Antibody side-chain replacements against a cupredoxin domain-containing protein

Target, a cupredoxin domain-containing protein from unclassified Nonomuraea: MINVTVNEFSFVIAKRDLAAGTYTFMIDNVGSAPHAMALEGPAVGTQQSDVVDGGKQTEWTVTLQAGTYEVWCPVGNHRAQGMETTLTVK

Starting Fv, with heavy chain (HC) and light chain (LC) each numbered sequentially: VH: EVKLDETGGGLVQPGRPMKLSCVASGFTRNSYGINWVRQSPEKGLEWVAQIVSADDETETYYSDSVKGRFTISRDDSKSSVYLQMNNLRAEDMGIYYCTSNYDEGDYWGQGTLVTVSA VL: DVVMTQTPLSLPVSLGDQASISCRSSQSVVDINGYSYLHWYLQKPGQSPKLLIYKASNRASGVPDRFSGSGSGTDFTLKISRVEAEDLGVYFCSQALEAPPTFGGGTKLEIK

Computed backbone of the complex, before any changes:
């Protein structure tokens, strides 16, 4: 289980040193706007969590192979406002 | 249950500083967000600033109208969030609320009045 | 920023009347899943705003069913089917899809 805190417009990922494997992200939205976590990388097409309203949480299970993943919020214009990051899996 | 109580408002001359406090309790997780929202007759409700706590990390965000003049901060030992307002202007006057959307709630304090008068 | 425009600014009514308040956003406040992140607040005299309707049409806990919200995209309406004295105050719409959250200018519901 990896804690991810989201707001306008960032991801705070509690553990970023990941080995290949299956992970459950606990996504906690402490902002006011809805957010979601989208992820795309090598050998993995785009995957996306449920949308999380402000003050709510969701769990999202994903299997990751080694590689560098783009992570962003697909809600509204949030990515364009800076809601994106990268995640490296070894 | 989340409770938010604002203090520190009052009369201030233009260009002078003032510090607002929000006593914030009832957060059961280490991750939460607190906002300041102000209300004036001329501009209505305006978001001012946000502080986000996520374990050992703190992030702060400001509206363009206050950026560089206001600083939001927290003191967990006092369950408090602060808004340091420097170089106050007439357009900054209004009732200041602290707010949060924690755990499916929509929480607003009672507000504290800031009057900026020459 | 997303501009929220409310009409009317003042709405005088008699008790028992129906009231209707309009809110328009400068851009869509609908997320990718079709939910409108448009909320309505009531501020009674001397109080802070209180959430009344969330996501355009959902009543907050404890809100009577005489309050209803409708609309989508950029045009939204709040209706009160039979105004009671406790309904008097200022109504604000807000959008929470994009940061910063932004608010309409308010509609004062008052007795004729």
């Amino acid at each position: 289980m990896i804690n991810v805190t989201v707001n306008e417009f960032s991801f705070v990922i509690a553990k970023r040193d990941l080995a290949a494997g299956t992970y459950t992200f606990m996504i906690d939205n402490v902002g006011s706007a809805p957010h979601a976590m989208a992820l795309e990388g090598p050998a993995v097409g785009t995957q996306q969590s449920d949308v999380v309203d402000g003050g709510k949480q969701t769990e999202w299970t994903v299997t990751l192979q080694a590689g560098t993943y783009e992570v962003w919020c697909p809600v509204g214009n949030h990515r364009a406002q800076g809601m994106e990051t990268t995640l490296t899996v070894k | 249950e989340v409770k938010l109580d604002e203090t520190g408002g009052g009369l201030v001359q233009p260009g002078r500083p003032m510090k607002l406090s929000c006593v914030a309790s009832g957060f059961t997780r280490n991750s939460y967000g607190i906002n300041w929202v102000r209300q004036s007759p001329e501009k209505g409700l305006e978001w001012v600033a946000q502080i986000v706590s996520a374990d050992d990390e703190t992030e702060t965000y400001y509206s363009d109208s206050v950026k560089g003049r206001f600083t939001i901060s927290r003191d967990d030992s006092k369950s408090s969030v602060y808004l340091q307002m420097n170089n106050l202007r007439a357009e900054d006057m209004g009732i200041y609320y602290c707010t949060s959307n924690y755990d499916e709630g929509d929480y607003w304090g009672q507000g504290t009045l800031v009057t900026v008068s020459a | 920023d997303v501009v929220m425009t409310q009409t009317p600014l003042s709405l005088p009514v008699s008790l028992g009347d129906q009231a209707s308040i309009s809110c328009r956003s400068s851009q869509s406040v609908v997320d990718i899943n079709g939910y409108s992140y448009l909320h309505w607040y009531l501020q009674k005299p001397g109080q802070s705003p209180k959430l009344l309707i969330y996501k355009a049409s959902n009543r907050a806990s404890g809100v009577p069913d005489r309050f209803s919200g409708s609309g989508s995209g950029t045009d939204f309406t709040l209706k009160i089917s039979r105004v009671e004295a406790e309904d008097l105050g200022v109504y604000f719409c807000s959008q929470a899809l994009e940061a910063p959250p932004t608010f309409g200018g308010g509609t004062k519901l008052e007795i004729k």

All structures here, and all verdicts on whether binding rises, falls or holds, are computed rather than measured.

1. Q: What follows from A to G at LC position 99, in CDR-L3?

A: The variant is predicted to bind better and becomes the working design. Alanine rested against target E8 and F9; glycine only grazes target F9 and Q81, while LC E98 gains contact with target G76. Removing the methyl group may let the loop settle more comfortably.

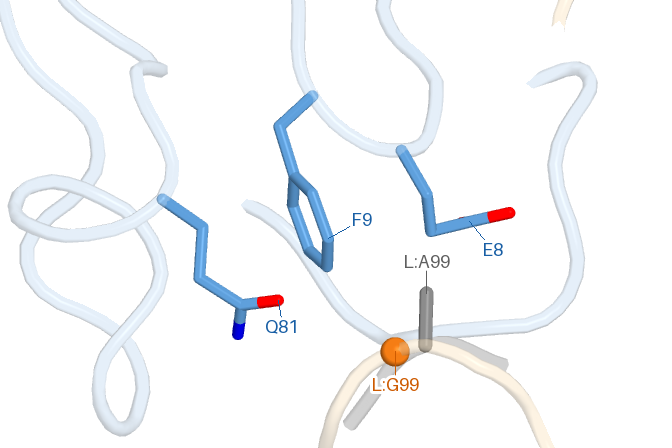
LC A to G at position 99 near target E8, F9 and Q81, with the old side chain gray, the new one orange and target residues blue. The close-ups each come from a single predicted structure, whose polar contacts are dashed; the description keeps to bonds found in a majority of the models.

2. Q: How does I to T at LC position 32, in CDR-L1, fare?

A: It ranks higher and is kept. Isoleucine lay against target V51, whereas the smaller, polar threonine has no lasting partner. HC E104 also loses its backbone hydrogen bond to target G55, and LC Y37 its packing with target D53. These losses do not explain the improvement.

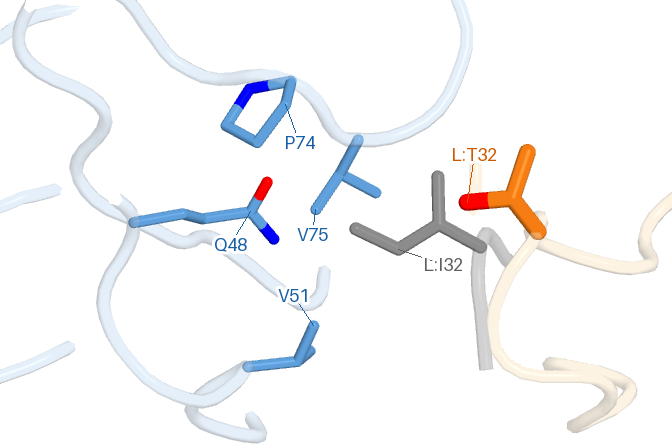
LC I to T at position 32, with target Q48, V51, P74 and V75.

3. Q: What about Y to W at LC position 37, in CDR-L1?

A: This replacement is expected to reduce affinity sharply and is dropped. Tyrosine touches target P34 and hydrogen-bonds to target D53. Tryptophan yields no reliable model of the complex; its bulkier ring, lacking a hydroxyl, probably cannot fill both roles.

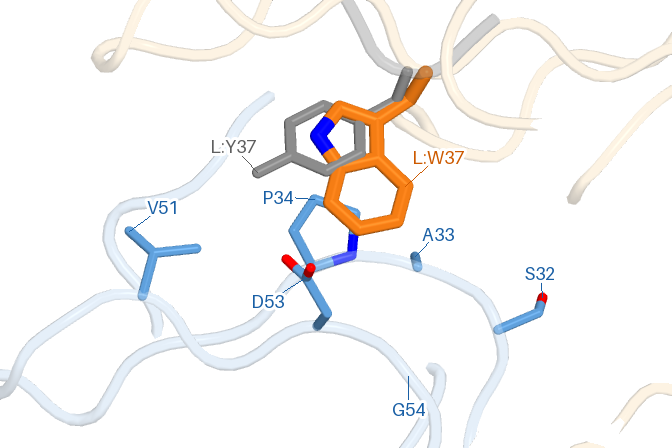
LC Y to W at position 37, with target P34, D53 and their neighbors.

4. Q: What does E to Q at LC position 98, in CDR-L3, do?

A: It ranks lower, so glutamate stays. Glutamine retains contact with target G76 and the hydrogen bond to the target N77 backbone, but loses packing with N77 and the bond to target Q81. New HC contacts do not compensate. A charged carboxylate may be the better hydrogen-bond acceptor here.

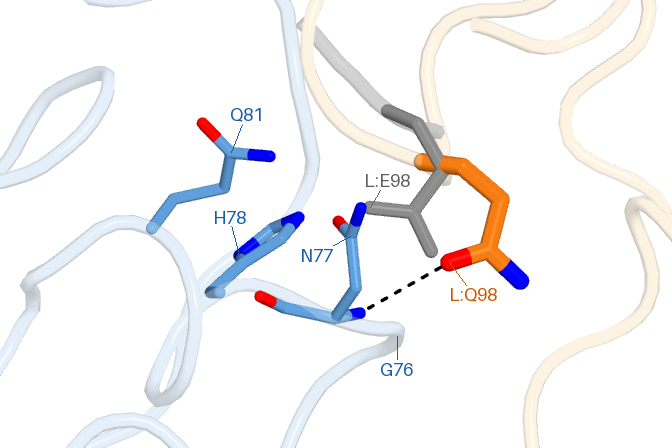
LC E to Q at position 98, with target G76, N77, H78 and Q81.

5. Q: What happens with G to A at LC position 99?

A: The variant is predicted to bind much worse, and glycine remains. Its faint contact with target F9 and Q81 gives way to a complex that cannot be modelled with confidence. The starting design accommodated alanine, so its cost may depend on LC T32, now present.

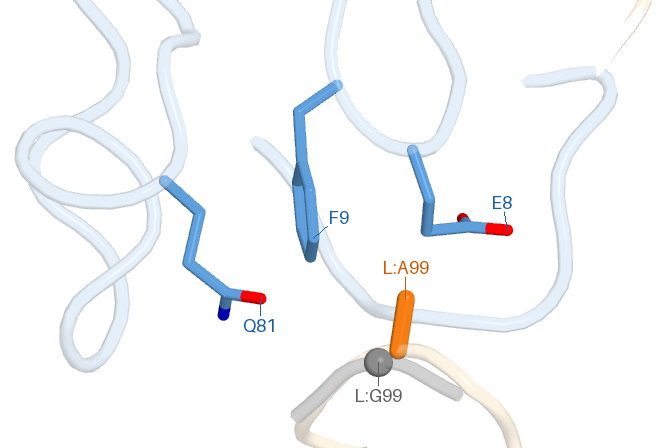
LC G to A at position 99, with target E8, F9 and Q81.

6. Q: How does Y to K at LC position 37 compare?

A: It ranks far lower and is discarded. Lysine could in principle pair with target D53, but no dependable binding arrangement emerges. Together with round 3, this suggests the site needs tyrosine's combination of a ring against target P34 and a hydroxyl for D53.

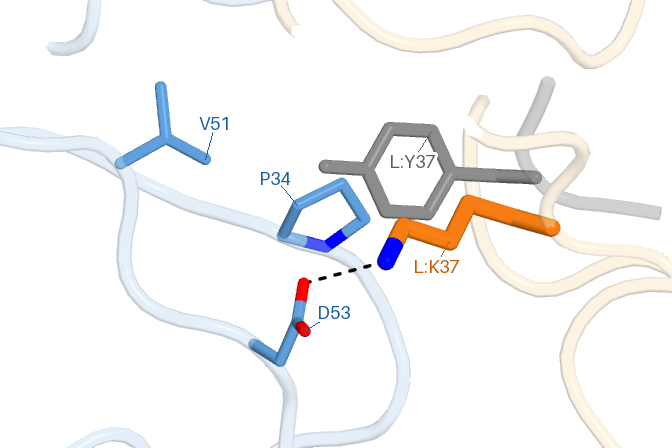
LC Y to K at position 37, with target P34, V51 and D53.

7. Q: What comes of N to D at HC position 101, in CDR-H3?

A: Affinity is expected to fall steeply, so asparagine stays. It hydrogen-bonds to target S32, whereas aspartate merely brushes target G31, S32, G54 and G55. LC E98 also loses contact with target G76. Despite its similar shape, aspartate lacks the amide donor and adds a charge, either of which could be responsible.

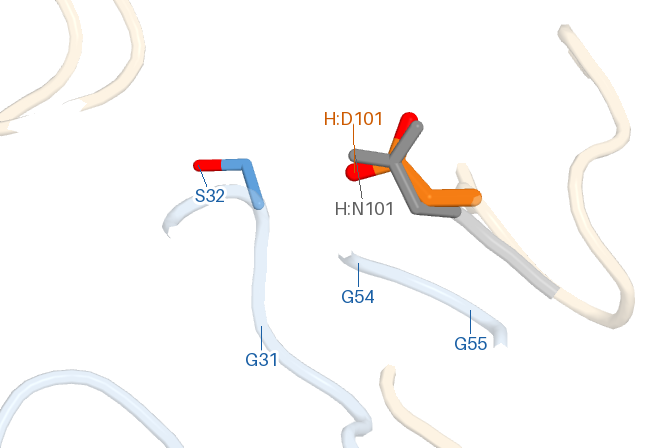
HC N to D at position 101, with target G31, S32, G54 and G55.

8. Q: What is the effect of V to I at HC position 52, in CDR-H2?

A: It is expected to enhance affinity and joins the working design. Both residues nestle against target N7 and V30, and the extra carbon may fill that space better. HC R29 also gains a hydrogen bond to the target G55 backbone, though LC L97 loses contact with target P34.

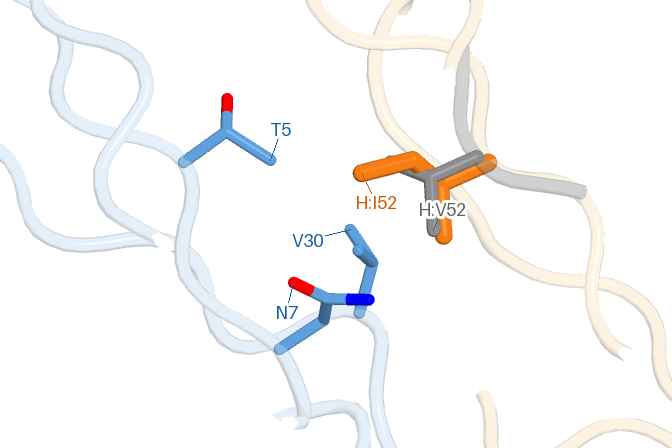
HC V to I at position 52, with target T5, N7 and V30.

9. Q: How does R to E at HC position 29, in CDR-H1, turn out?

A: The variant is predicted to bind far worse and is set aside. Arginine forms a salt bridge with target D28, bonds to the target G55 backbone and leans on target Q57. Glutamate holds none of these, plausibly because D28 repels it. The bond from HC N101 to target S32 also disappears.

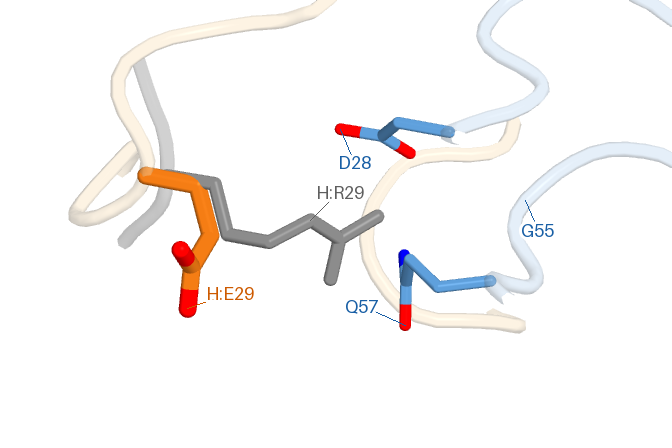
HC R to E at position 29, with target D28, G55 and Q57.

10. Q: What about P to R at LC position 101, in CDR-L3?

A: This variant ranks higher and becomes the working design. Proline made no consistent contact with the target, while arginine lies against target S32. No salt bridge appears, so its reach may matter more than its charge.

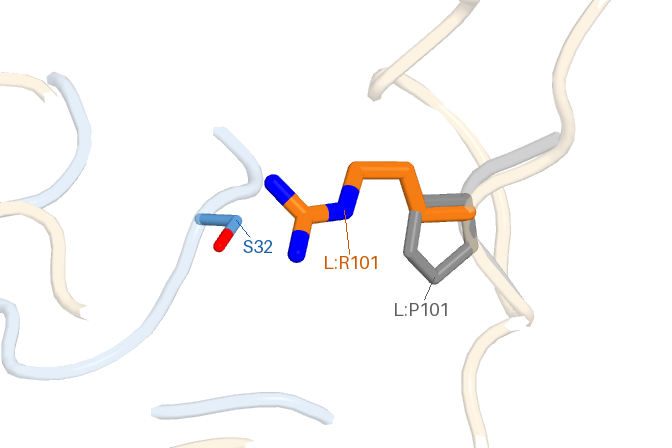
LC P to R at position 101, with target S32.

11. Q: What follows from G to S at LC position 99?

A: A large drop in affinity is expected, and glycine is retained. Serine presses against target E8 and F9, as alanine originally did, but LC D31 loses its hold on target V75 and G76, and LC E98 its contact with G76. Even a small side chain here seems to disturb neighboring interactions.

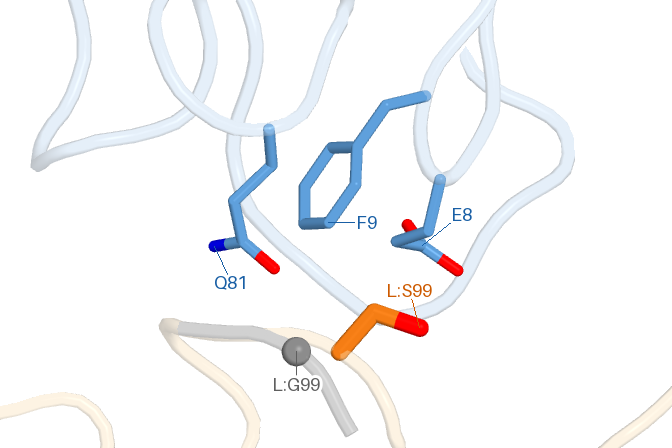
LC G to S at position 99, with target E8, F9 and Q81.

12. Q: How does N to Y at LC position 33, in CDR-L1, fare?

A: It is predicted to bind worse and is not adopted. Asparagine only skims target V51; tyrosine sits against it and hydrogen-bonds to target Q48. However, LC D31 loses target V75 and G76, and LC R101 loses target S32. The large ring may win its contacts by displacing more useful ones.

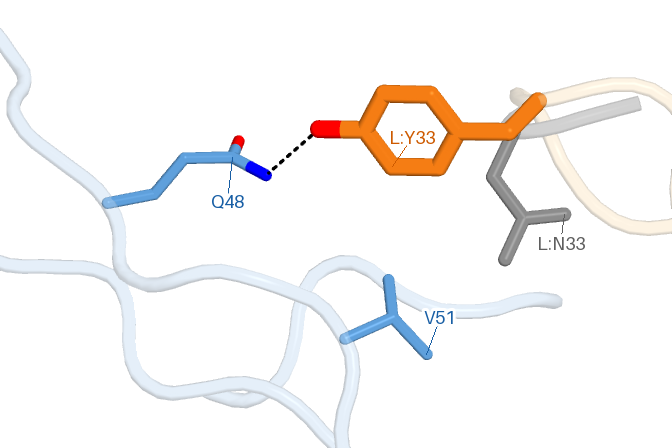
LC N to Y at position 33, with target Q48 and V51.

13. Q: What does E to Q at LC position 98 do in the current working design?

A: It ranks far lower and is rejected. Glutamine keeps the contacts with target G76 and N77 but again misses the bond to target Q81. Some contacts form elsewhere, while HC R29 loses target G55 and Q57, and LC D31 loses target V75. The loss shared with round 4 points to Q81 as important.

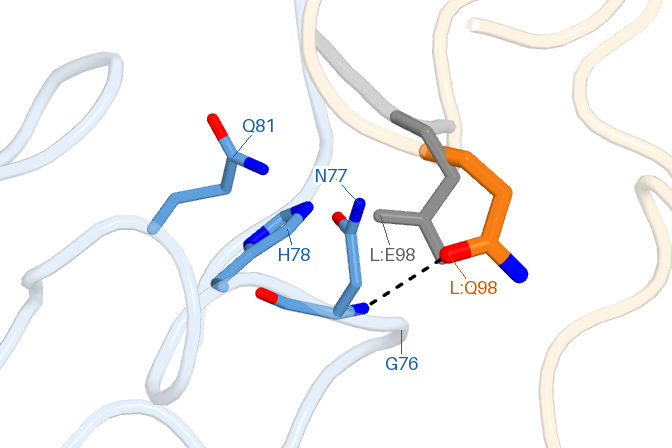
LC E to Q at position 98, with target G76, N77, H78 and Q81.

14. Q: What happens with S to L at HC position 31, in CDR-H1?

A: The replacement is expected to reduce affinity greatly, so serine stays. Its hydrogen bond to target T5 is exchanged for leucine's packing against target N3 and D28. Nearby contacts rearrange, and HC R29 loses its bond to target G55. A bulky, nonpolar group probably suits this polar strand surface poorly.

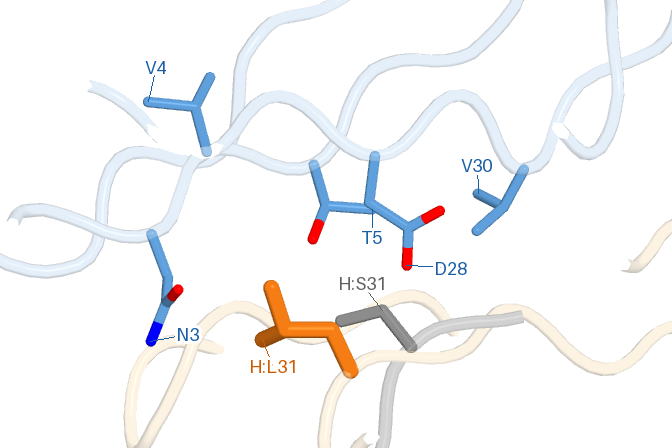
HC S to L at position 31, with target N3, V4, T5, D28 and V30.

15. Q: What comes of E to N at LC position 98?

A: The variant ranks much lower and is dropped. Asparagine still touches target N77 and bonds to its backbone, but loses target G76 and Q81. Since the longer glutamine also missed Q81, length alone seems insufficient without the carboxylate.

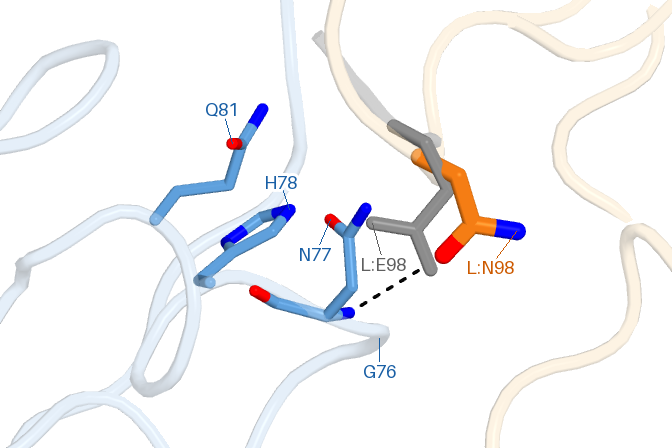
LC E to N at position 98, with target G76, N77, H78 and Q81.

16. Q: What is the effect of Y to R at HC position 102, in CDR-H3?

A: It is predicted to bind worse, leaving the working design unchanged. Tyrosine has only glancing contact with target G55. Arginine forms a salt bridge with target D28, and HC R29 gains a bond to target Q57. These gains do not explain the decline, although D28 already has a partner in HC R29.

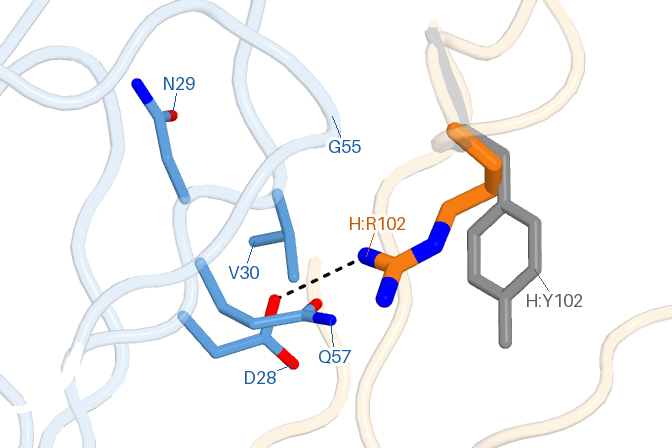
HC Y to R at position 102, with target D28, N29, V30, G55 and Q57.

The best design comes from round 10 and carries V to I at HC position 52, I to T at LC position 32, A to G at LC position 99 and P to R at LC position 101. It is predicted to bind far better than the start, with a confidently modelled interface.

Final sequence: VH: EVKLDETGGGLVQPGRPMKLSCVASGFTRNSYGINWVRQSPEKGLEWVAQIISADDETETYYSDSVKGRFTISRDDSKSSVYLQMNNLRAEDMGIYYCTSNYDEGDYWGQGTLVTVSA VL: DVVMTQTPLSLPVSLGDQASISCRSSQSVVDTNGYSYLHWYLQKPGQSPKLLIYKASNRASGVPDRFSGSGSGTDFTLKISRVEAEDLGVYFCSQALEGPRTFGGGTKLEIK

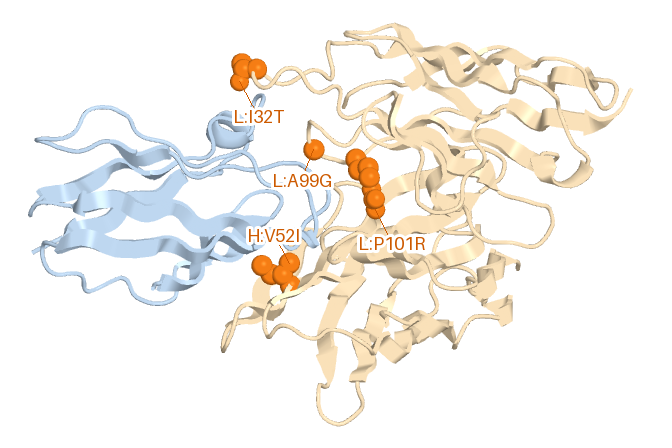
The final complex, with the target pale blue, the binder pale orange and side chains that differ from the start as orange spheres.

Against this target, the predictions favor precisely placed polar groups: arginine at HC 29 for target D28, serine at HC 31 for target T5, asparagine at HC 101 for target S32, tyrosine at LC 37 for target P34 and D53, and glutamate at LC 98 for target N77 and Q81. They also favor isoleucine at HC 52 against target N7 and V30, arginine at LC 101 reaching target S32, glycine at LC 99 and threonine over isoleucine at LC 32. Salt bridges from HC E104 to target K56 and LC K55 to target D53 complement these, though neither was tested by replacement.

The predictions argue against acids at HC 29 or 101, amides at LC 98, tryptophan or lysine at LC 37, even small side chains at LC 99, added bulk at HC 31 or LC 33, and arginine at HC 102. A new contact is no guarantee of better predicted binding, especially when established ones are lost.